# Designing a helical minibinder against a PilZ-domain protein

The target is a cyclic di-GMP receptor, an atypical PilZ domain-containing protein from unclassified Betaproteobacteria. The binder is a 65-residue minibinder. The site it must cover is chemically mixed. One target helix presents a greasy stripe, including Leu87, Leu88, Leu91, Val92 and Leu95, but charged side chains surround it: Arg80, Lys84 and Asp86 towards one end, Lys98 towards the other. Trp141 and Trp6 add aromatic surface from elsewhere. A binder has to bury the grease without leaving the charges badly matched.

Both the structures and the changes in binding are computed, the latter from how a structure prediction model scores each variant's interface; nothing here is measured.

Target sequence: MARRAWRNMAINCYPETMSESGISLHARLPLAWAATHAFPQPLLAEWMHGNLVCLQALAALESHEKEIDASATGEHAAGRVEAKVDLLLQLVGELMRKQQPSLPSVEVMLAAHEVIWDAAAPIAAGSEGVLTLFLSPRLHWPLTLPVHITGAQGTKVHAKLIHLSEDVQEWLERTLFRYHRRALHSRPR

Starting binder sequence: SGKYKYLYIGFSPEEIAESQREWFELAAGARELVAKLTSGMSKERQRRVLEEFDRESQKIFDELF

Predicted complex (target, then binder):
Amino acid sequence: MARRAWRNMAINCYPETMSESGISLHARLPLAWAATHAFPQPLLAEWMHGNLVCLQALAALESHEKEIDASATGEHAAGRVEAKVDLLLQLVGELMRKQQPSLPSVEVMLAAHEVIWDAAAPIAAGSEGVLTLFLSPRLHWPLTLPVHITGAQGTKVHAKLIHLSEDVQEWLERTLFRYHRRALHSRPR
Amino acid sequence: SGKYKYLYIGFSPEEIAESQREWFELAAGARELVAKLTSGMSKERQRRVLEEFDRESQKIFDELF
């Protein structure tokens, strides 16, 4: 029952996504595109593992923030563990930023099975390749998303997400759901 | 830093040791994540990044304990 009411409210709050009938993330995000002619299985496996770790780390980071926000009592044992995780994730983020300067940020729509972004140059429909995408400035850790280009509308390139493993697909959907809930509460971080 | 010192006020030596062990387990996981993220680099560049992780991780440990 609560899930149905939430879906109805989400649809009403985001009319621009009504045609997809789903939950989506809309943000300016660092993004890069690279065309490829092939997706070898070992490379896909490596990307899916990295994607899974990224999405799980984002979920853990978000859970850590909710625990801090909900704790009115101050310090206790859980806070000490989560402080250590936060310090280590900040360190990882700083090291990765030094190795890979931020990509230009563009407007992105990311949904369970598709992505739309402002591309710097035209990309032909039917092309395939890889998007590198950074979901959070607090964790500079890329998602690597294989895509099939379905078309364009102006500068907006439309693509389908392809070759996602079942576990990555599930965690992506959980992440989209969490970000959608944050938008409904209007509490940016 | 001063903000982490108060986390261990009143802890027994055994409780502090358990917290240090927890840190090393967490840091090992984070190190493995760095290794994965840098797997596309040259071996020399990856080695330098992991060494920097180890140095900075040790500094944080010293601030906590």

In the starting model, two binder helices lie against this site. Helix 1 runs from the Arg80/Lys84 end towards Met96 and Trp141, helix 2 covers Leu87 to Lys98, and an N-terminal loop reaches Arg80. This is the first reference. Each step changes the current reference, which is replaced only when a variant is predicted to do better.

## Step 1: Tyr4 to His and Phe53 to Met

When Tyr4 to His and Phe53 to Met were modeled together, the complex with the target was strongly destabilized. The reference stays. In it, Tyr4 in the binder's loop only grazes target Leu87, while Phe53 on helix 2 sits against Leu91 and Leu95. The variant's pose is too uncertain to read new contacts from. Losing Phe53's broad aromatic surface over two leucines may contribute, but the pair cannot be separated.

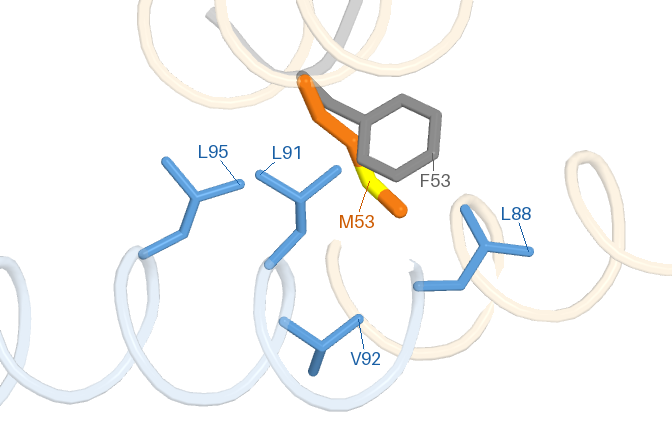
Close-up of Phe53 to Met, with the old side chain in gray, the new one in orange and target residues Leu88, Leu91, Val92 and Leu95 in blue. These views use one predicted model apiece and draw its polar contacts as dashes; the text counts only contacts that most of the models share.

## Step 2: Met41 to Leu

The Met41 to Leu variant of this binder is predicted to be about equal to the reference in binding, so the reference stays. Met41 lies in the loop between the helices, against target Gln99. Leu41 makes only slight contact there. Elsewhere, binder Tyr8 gains a hydrogen bond to Lys84, while the Arg45 side chain loses one to the backbone of Gln99. One apolar side chain replaces another, and the small gains and losses plausibly cancel.

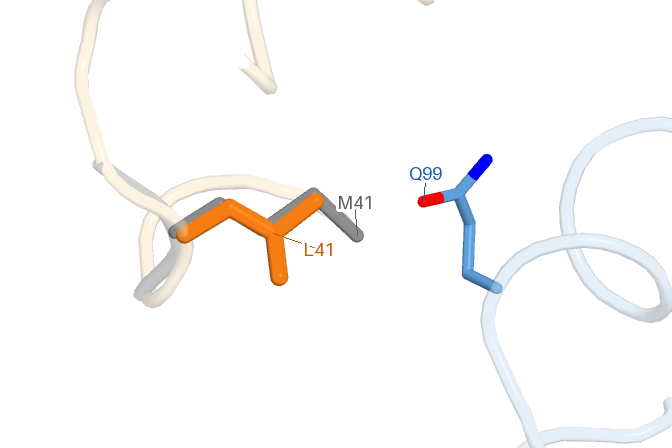
Close-up of Met41 to Leu beside target Gln99, with the old binder laid onto the new pose.

## Step 3: Leu33 to Ala

Benchmarked against the reference, the Leu33 to Ala variant ranked lower for predicted binding. The mutation is not kept. Leu33 is on helix 1, against target Trp141. Ala33 still touches that tryptophan, and Tyr8 again gains a hydrogen bond to Lys84, so the contact list alone does not show the loss. The likeliest reason is size: alanine buries less apolar surface than leucine.

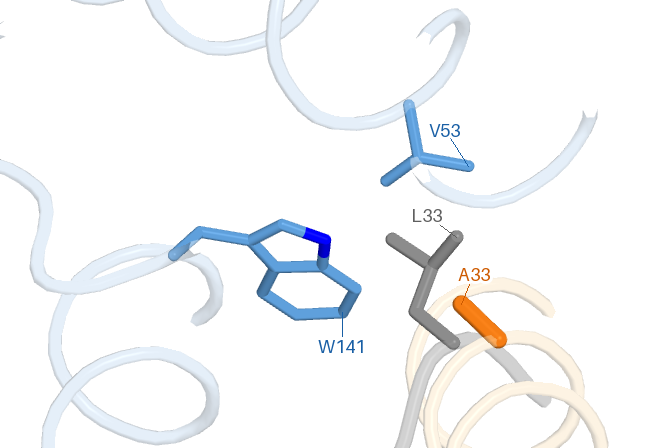
Close-up of Leu33 to Ala, with target residues Val53 and Trp141.

## Step 4: Trp23 to Met and Glu52 to Arg

Under Trp23 to Met combined with Glu52 to Arg, predicted binding to the target is far worse, and the reference is unchanged. Trp23, on helix 1, covers target Lys84 and Leu88. Glu52, on helix 2, rests on Leu95 and forms a salt bridge with Lys98. The new pose is not reliable enough to assign contacts. Arginine would put a positive charge where a negative one had paired with Lys98, a probable penalty, though the loss of the tryptophan could matter as much.

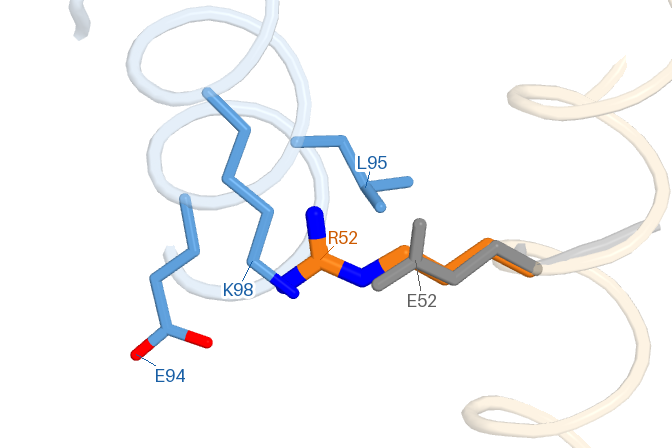
Close-up of Glu52 to Arg, laid onto the earlier design's pose, with target residues Glu94, Leu95 and Lys98.

## Step 5: Ser19 to Glu

So here's the deal with the Ser19 to Glu variant: it is predicted to bind the target better, and it becomes the new reference. Ser19, on helix 1, hydrogen-bonds to target Lys84 through both its backbone and its side chain. Glu19 replaces those bonds with salt bridges to both Arg80 and Lys84, and also lies against Arg80. A negative charge between two positive ones is a natural match, and probably explains the gain.

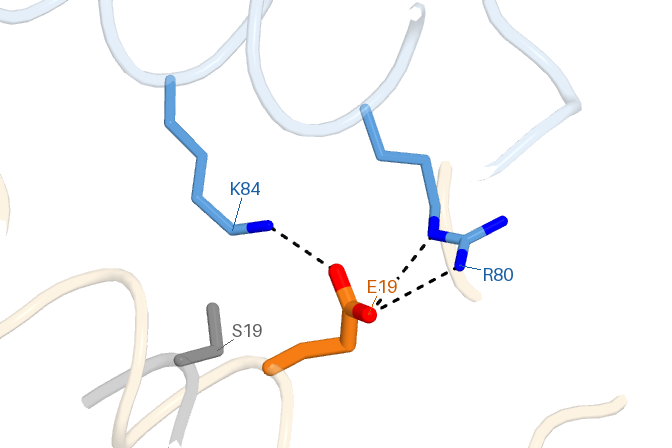
Close-up of Ser19 to Glu, with target residues Arg80 and Lys84.

## Step 6: Glu56 to Asp

When Glu56 to Asp was modeled, the stability of the complex with the target was essentially unaffected. The reference, now carrying Glu19, stays. Glu56 on helix 2 touches target Leu91, and Asp56 does too. Binder Val34 and Val49 both pick up contact with Leu95, with no clear benefit. The substitution keeps the charge and trims the side chain only slightly, which fits the flat result.

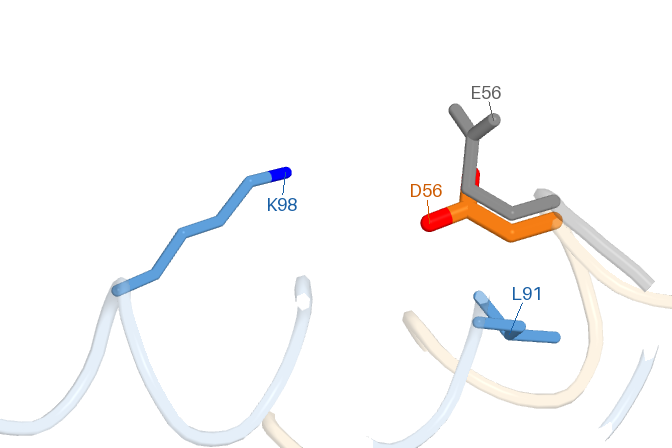
Close-up of Glu56 to Asp, with target residues Leu91 and Lys98.

## Step 7: Ala30 to Ser and Arg45 to Phe

The variant with Ala30 to Ser and Arg45 to Phe is predicted to be a weaker binder than the reference, and neither mutation is kept. Ala30, on helix 1, touches target Leu88, and Ser30 still does. On helix 2, the Arg45 side chain hydrogen-bonds to the backbone of Gln99; Phe45 lies against Gln99 instead, while Met41 and Val49 lose their own contacts with it. Exchanging a polar bond for apolar contact may be a poor trade here, but serine's share is unknown.

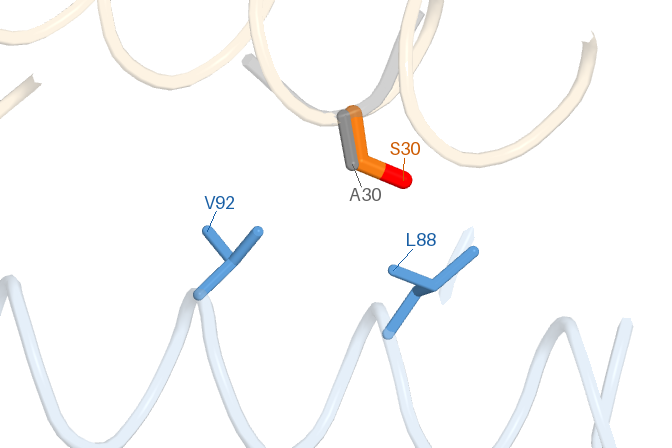
Close-up of Ala30 to Ser, with target residues Leu88 and Val92.

## Step 8: Glu19 to Lys and Arg45 to Lys

Benchmarked against the reference, the variant with Glu19 to Lys and Arg45 to Lys ranked far lower for predicted binding. The reference keeps Glu19 and Arg45. Glu19 is the residue bridging target Arg80 and Lys84; Arg45 holds the backbone of Gln99. Neither lysine is placed with confidence. At position 19, a positive charge would face two others, so repulsion is a reasonable suspect, but the change at 45 came with it.

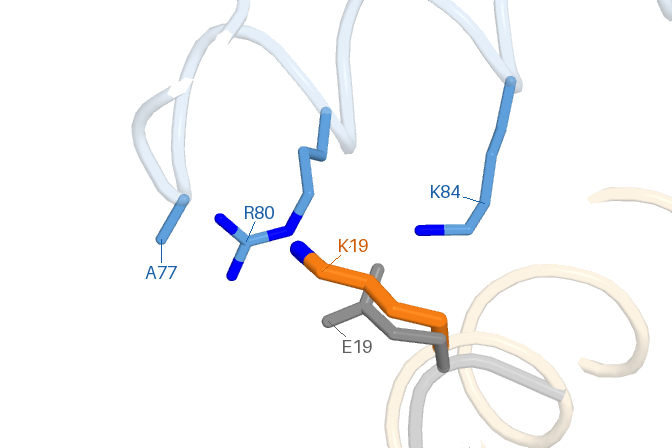
Close-up of Glu19 to Lys, laid onto the earlier design's pose, with target residues Ala77, Arg80 and Lys84.

## Step 9: Tyr8 to Phe and Phe65 to His

Under Tyr8 to Phe combined with Phe65 to His, predicted binding to the target is better, and both mutations are carried forward. Tyr8, in the N-terminal loop, lies on target Arg80 and hydrogen-bonds to Lys84. Phe8 gives up that bond but lies against both residues. At the C-terminal end, Phe65 barely reaches Lys84, and His65 has no lasting contact. Trp23 gains Leu87 while Ala30 loses Leu88. An aromatic ring sits well beside positively charged side chains, which may favor Phe8, although the pair was not split.

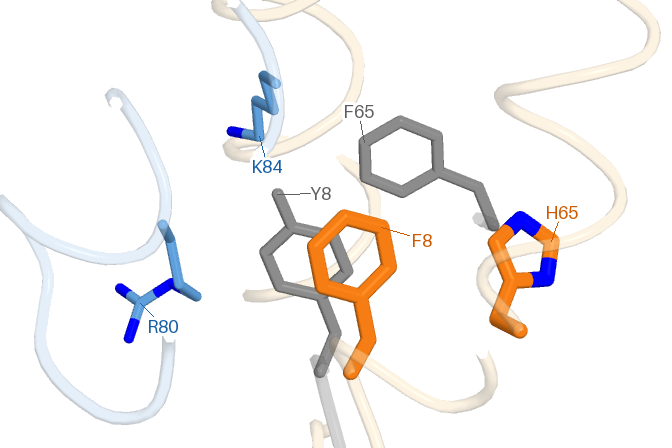
Close-up of Tyr8 to Phe and Phe65 to His, with target residues Arg80 and Lys84.

## Step 10: Ala27 to Leu

So here's the deal with the Ala27 to Leu variant: it is predicted to bind the target far worse, and the reference stays. Ala27, on helix 1, sits directly against target Leu88. Leu27, though larger, makes only marginal contact with it. Ala30 gains Leu88, but the N-terminal loop suffers: Lys3 loses its salt bridge with Asp86, Tyr4 its contact with Asp86, and Phe8 its contact with Arg80. The added bulk probably does not fit at this close approach.

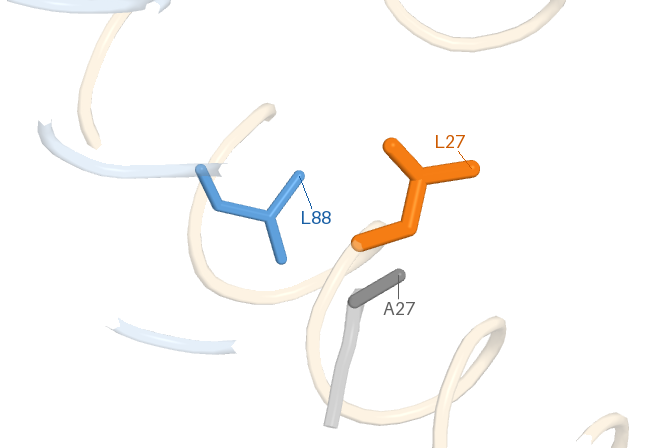
Close-up of Ala27 to Leu, with target residue Leu88.

## Step 11: Gly29 to Thr

When Gly29 to Thr was modeled, the complex with the target was strongly destabilized, so Gly29 is retained. This helix 1 glycine lightly touches target Trp6; Thr29 keeps no lasting contact. Nearby, Leu33 gains Trp141 but loses Ala57 and Val92, and Glu19 no longer lies against Lys84. Threonine is bulkier than glycine, and crowding is the simplest explanation for the shift.

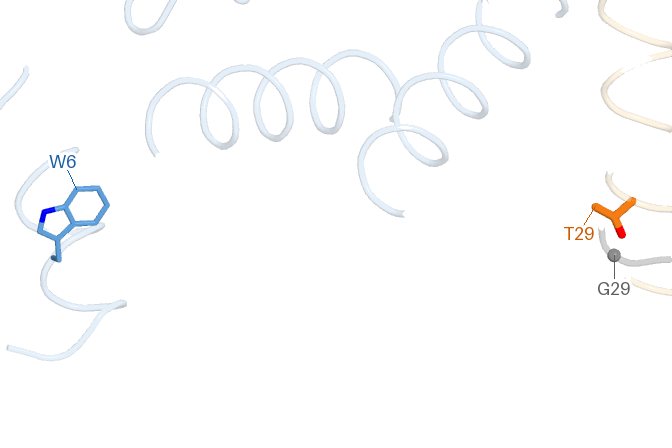
Close-up of Gly29 to Thr, with target residue Trp6.

## Step 12: Ser57 to Leu and Ile60 to Met

The variant with Ser57 to Leu and Ile60 to Met is predicted to be a much weaker binder than the reference, which is unchanged. Both positions are on helix 2. Ser57 only brushes target Leu88 and Leu91, whereas Leu57 sits firmly on Leu91. Met60 keeps Ile60's contacts with Leu87 and Leu91, and Val34 and Val49 gain Leu95. Against that, Lys3 loses its salt bridge with Asp86, and Tyr4 loses a hydrogen bond to Asp86 and its contact with Ala83. Those polar losses may outweigh the added grease; the mutations cannot be judged separately.

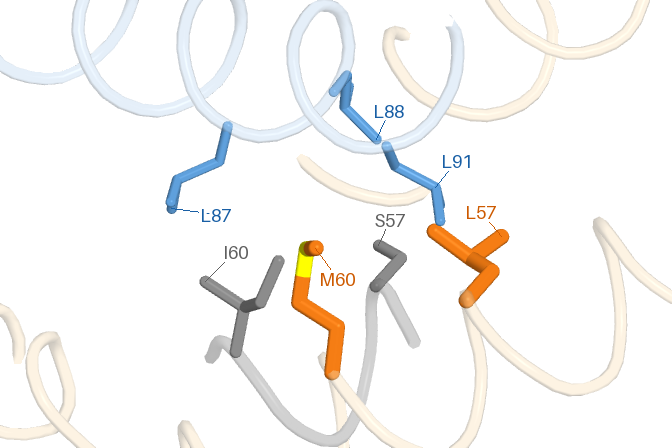
Close-up of Ser57 to Leu and Ile60 to Met, with target residues Leu87, Leu88 and Leu91.

## Step 13: Met41 to Phe

Benchmarked against the reference, the Met41 to Phe variant ranked higher for predicted binding, and it becomes the new reference. In the current model, Met41 touches target Gln99 and Trp141, and Phe41 keeps both. Leu26 gains Val81, while Glu19 loses its packing against Lys84 and Trp23 loses Leu87. With the local partners unchanged, the likely advantage is the aromatic ring itself beside Trp141, something the earlier leucine could not offer.

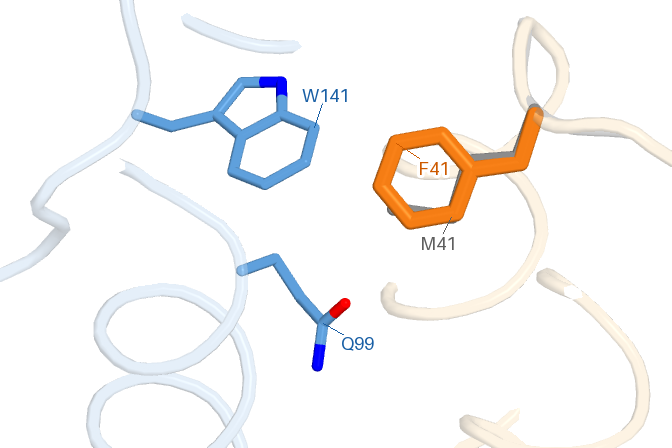
Close-up of Met41 to Phe, with target residues Gln99 and Trp141.

## Step 14: Arg45 to Ile

Under Arg45 to Ile, predicted binding to the target is far worse, and Arg45 stays. Its side chain hydrogen-bonds to the backbone of target Gln99 from helix 2. Isoleucine cannot form such a bond, and the variant has no trustworthy pose. As a single mutation, this ties the loss to position 45, most simply through the missing polar contact.

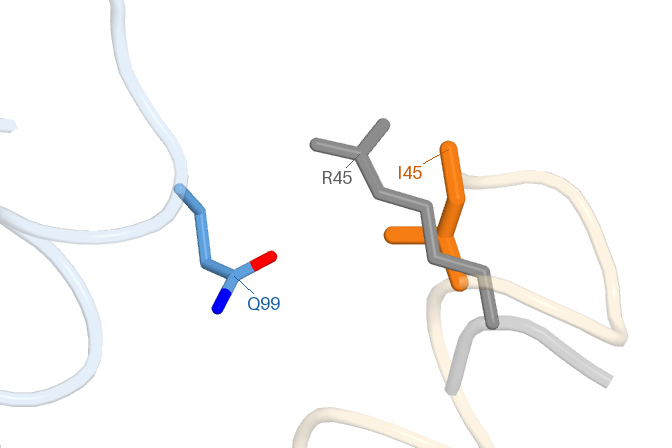
Close-up of Arg45 to Ile, laid onto the earlier design's pose, with target residue Gln99.

## Step 15: Phe8 to His and Leu26 to Ile

So here's the deal with the variant carrying Phe8 to His and Leu26 to Ile: it is predicted to bind the target far worse, and neither mutation is kept. Phe8 lies against target Arg80, Ala83 and Lys84; His8 holds no steady contact. On helix 1, Ile26 retains most of Leu26's contacts, including its backbone hydrogen bond to Trp6, and adds Leu88 while losing Val81. Lys3 loses its salt bridge with Asp86, and Leu7 and Phe11 lose Arg80. Histidine's greater polarity may suit this spot poorly, but the pairing leaves that open.

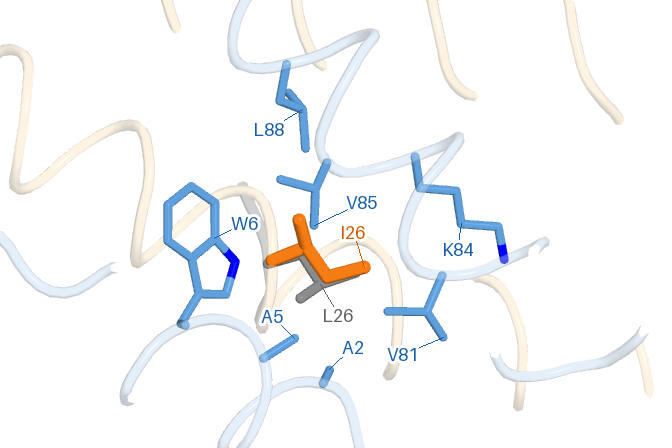
Close-up of Leu26 to Ile, with target residues Ala2, Ala5, Trp6, Val81, Lys84, Val85 and Leu88.

## The final design

The best design is the reference from Met41 to Phe. It carries Glu19, Phe8, His65 and Phe41, and is predicted to bind far better than the starting binder.

Final binder sequence: SGKYKYLFIGFSPEEIAEEQREWFELAAGARELVAKLTSGFSKERQRRVLEEFDRESQKIFDELH

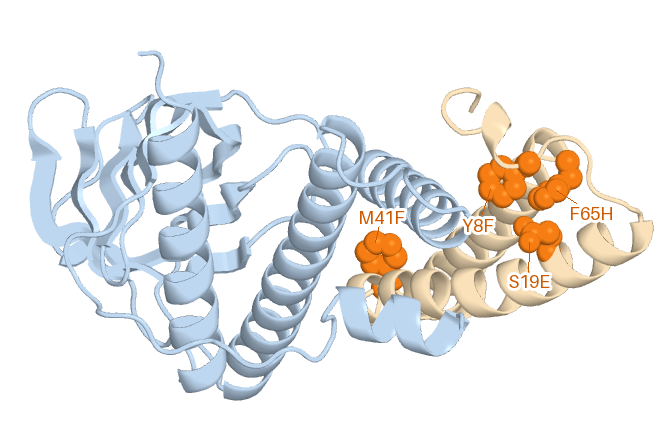
The whole final complex, with the target in pale blue, the binder in pale orange and the side chains that differ from the start as orange spheres.

## What this target wants from a binder

The predictions favor a negative side chain at position 19, where glutamate meets Arg80 and Lys84. They favor arginine at 45, bonded to the backbone of Gln99: isoleucine alone was costly, and variants with phenylalanine or lysine there also fell, though each had a partner mutation. At 41, phenylalanine beats methionine, while leucine only matches it. Leucine at 33 is worth keeping over alanine.

Close to the target, helix 1 needs small residues: Ala27 and Gly29 did not tolerate Leu and Thr. Position 56 is forgiving between Glu and Asp.

Other lessons are tentative because mutations came in pairs. Phe8 looks suited to the Arg80/Lys84 corner, and Trp23, Glu52 and Phe53 are sensible to preserve. Avoid placing positive charge against Arg80, Lys84 or Lys98, and do not assume more greasy contact helps: Leu57 gained contact in a variant that fell sharply. The Lys3 and Tyr4 contacts with Asp86 also deserve protection, since several poor variants lost them, though neither residue was tested alone.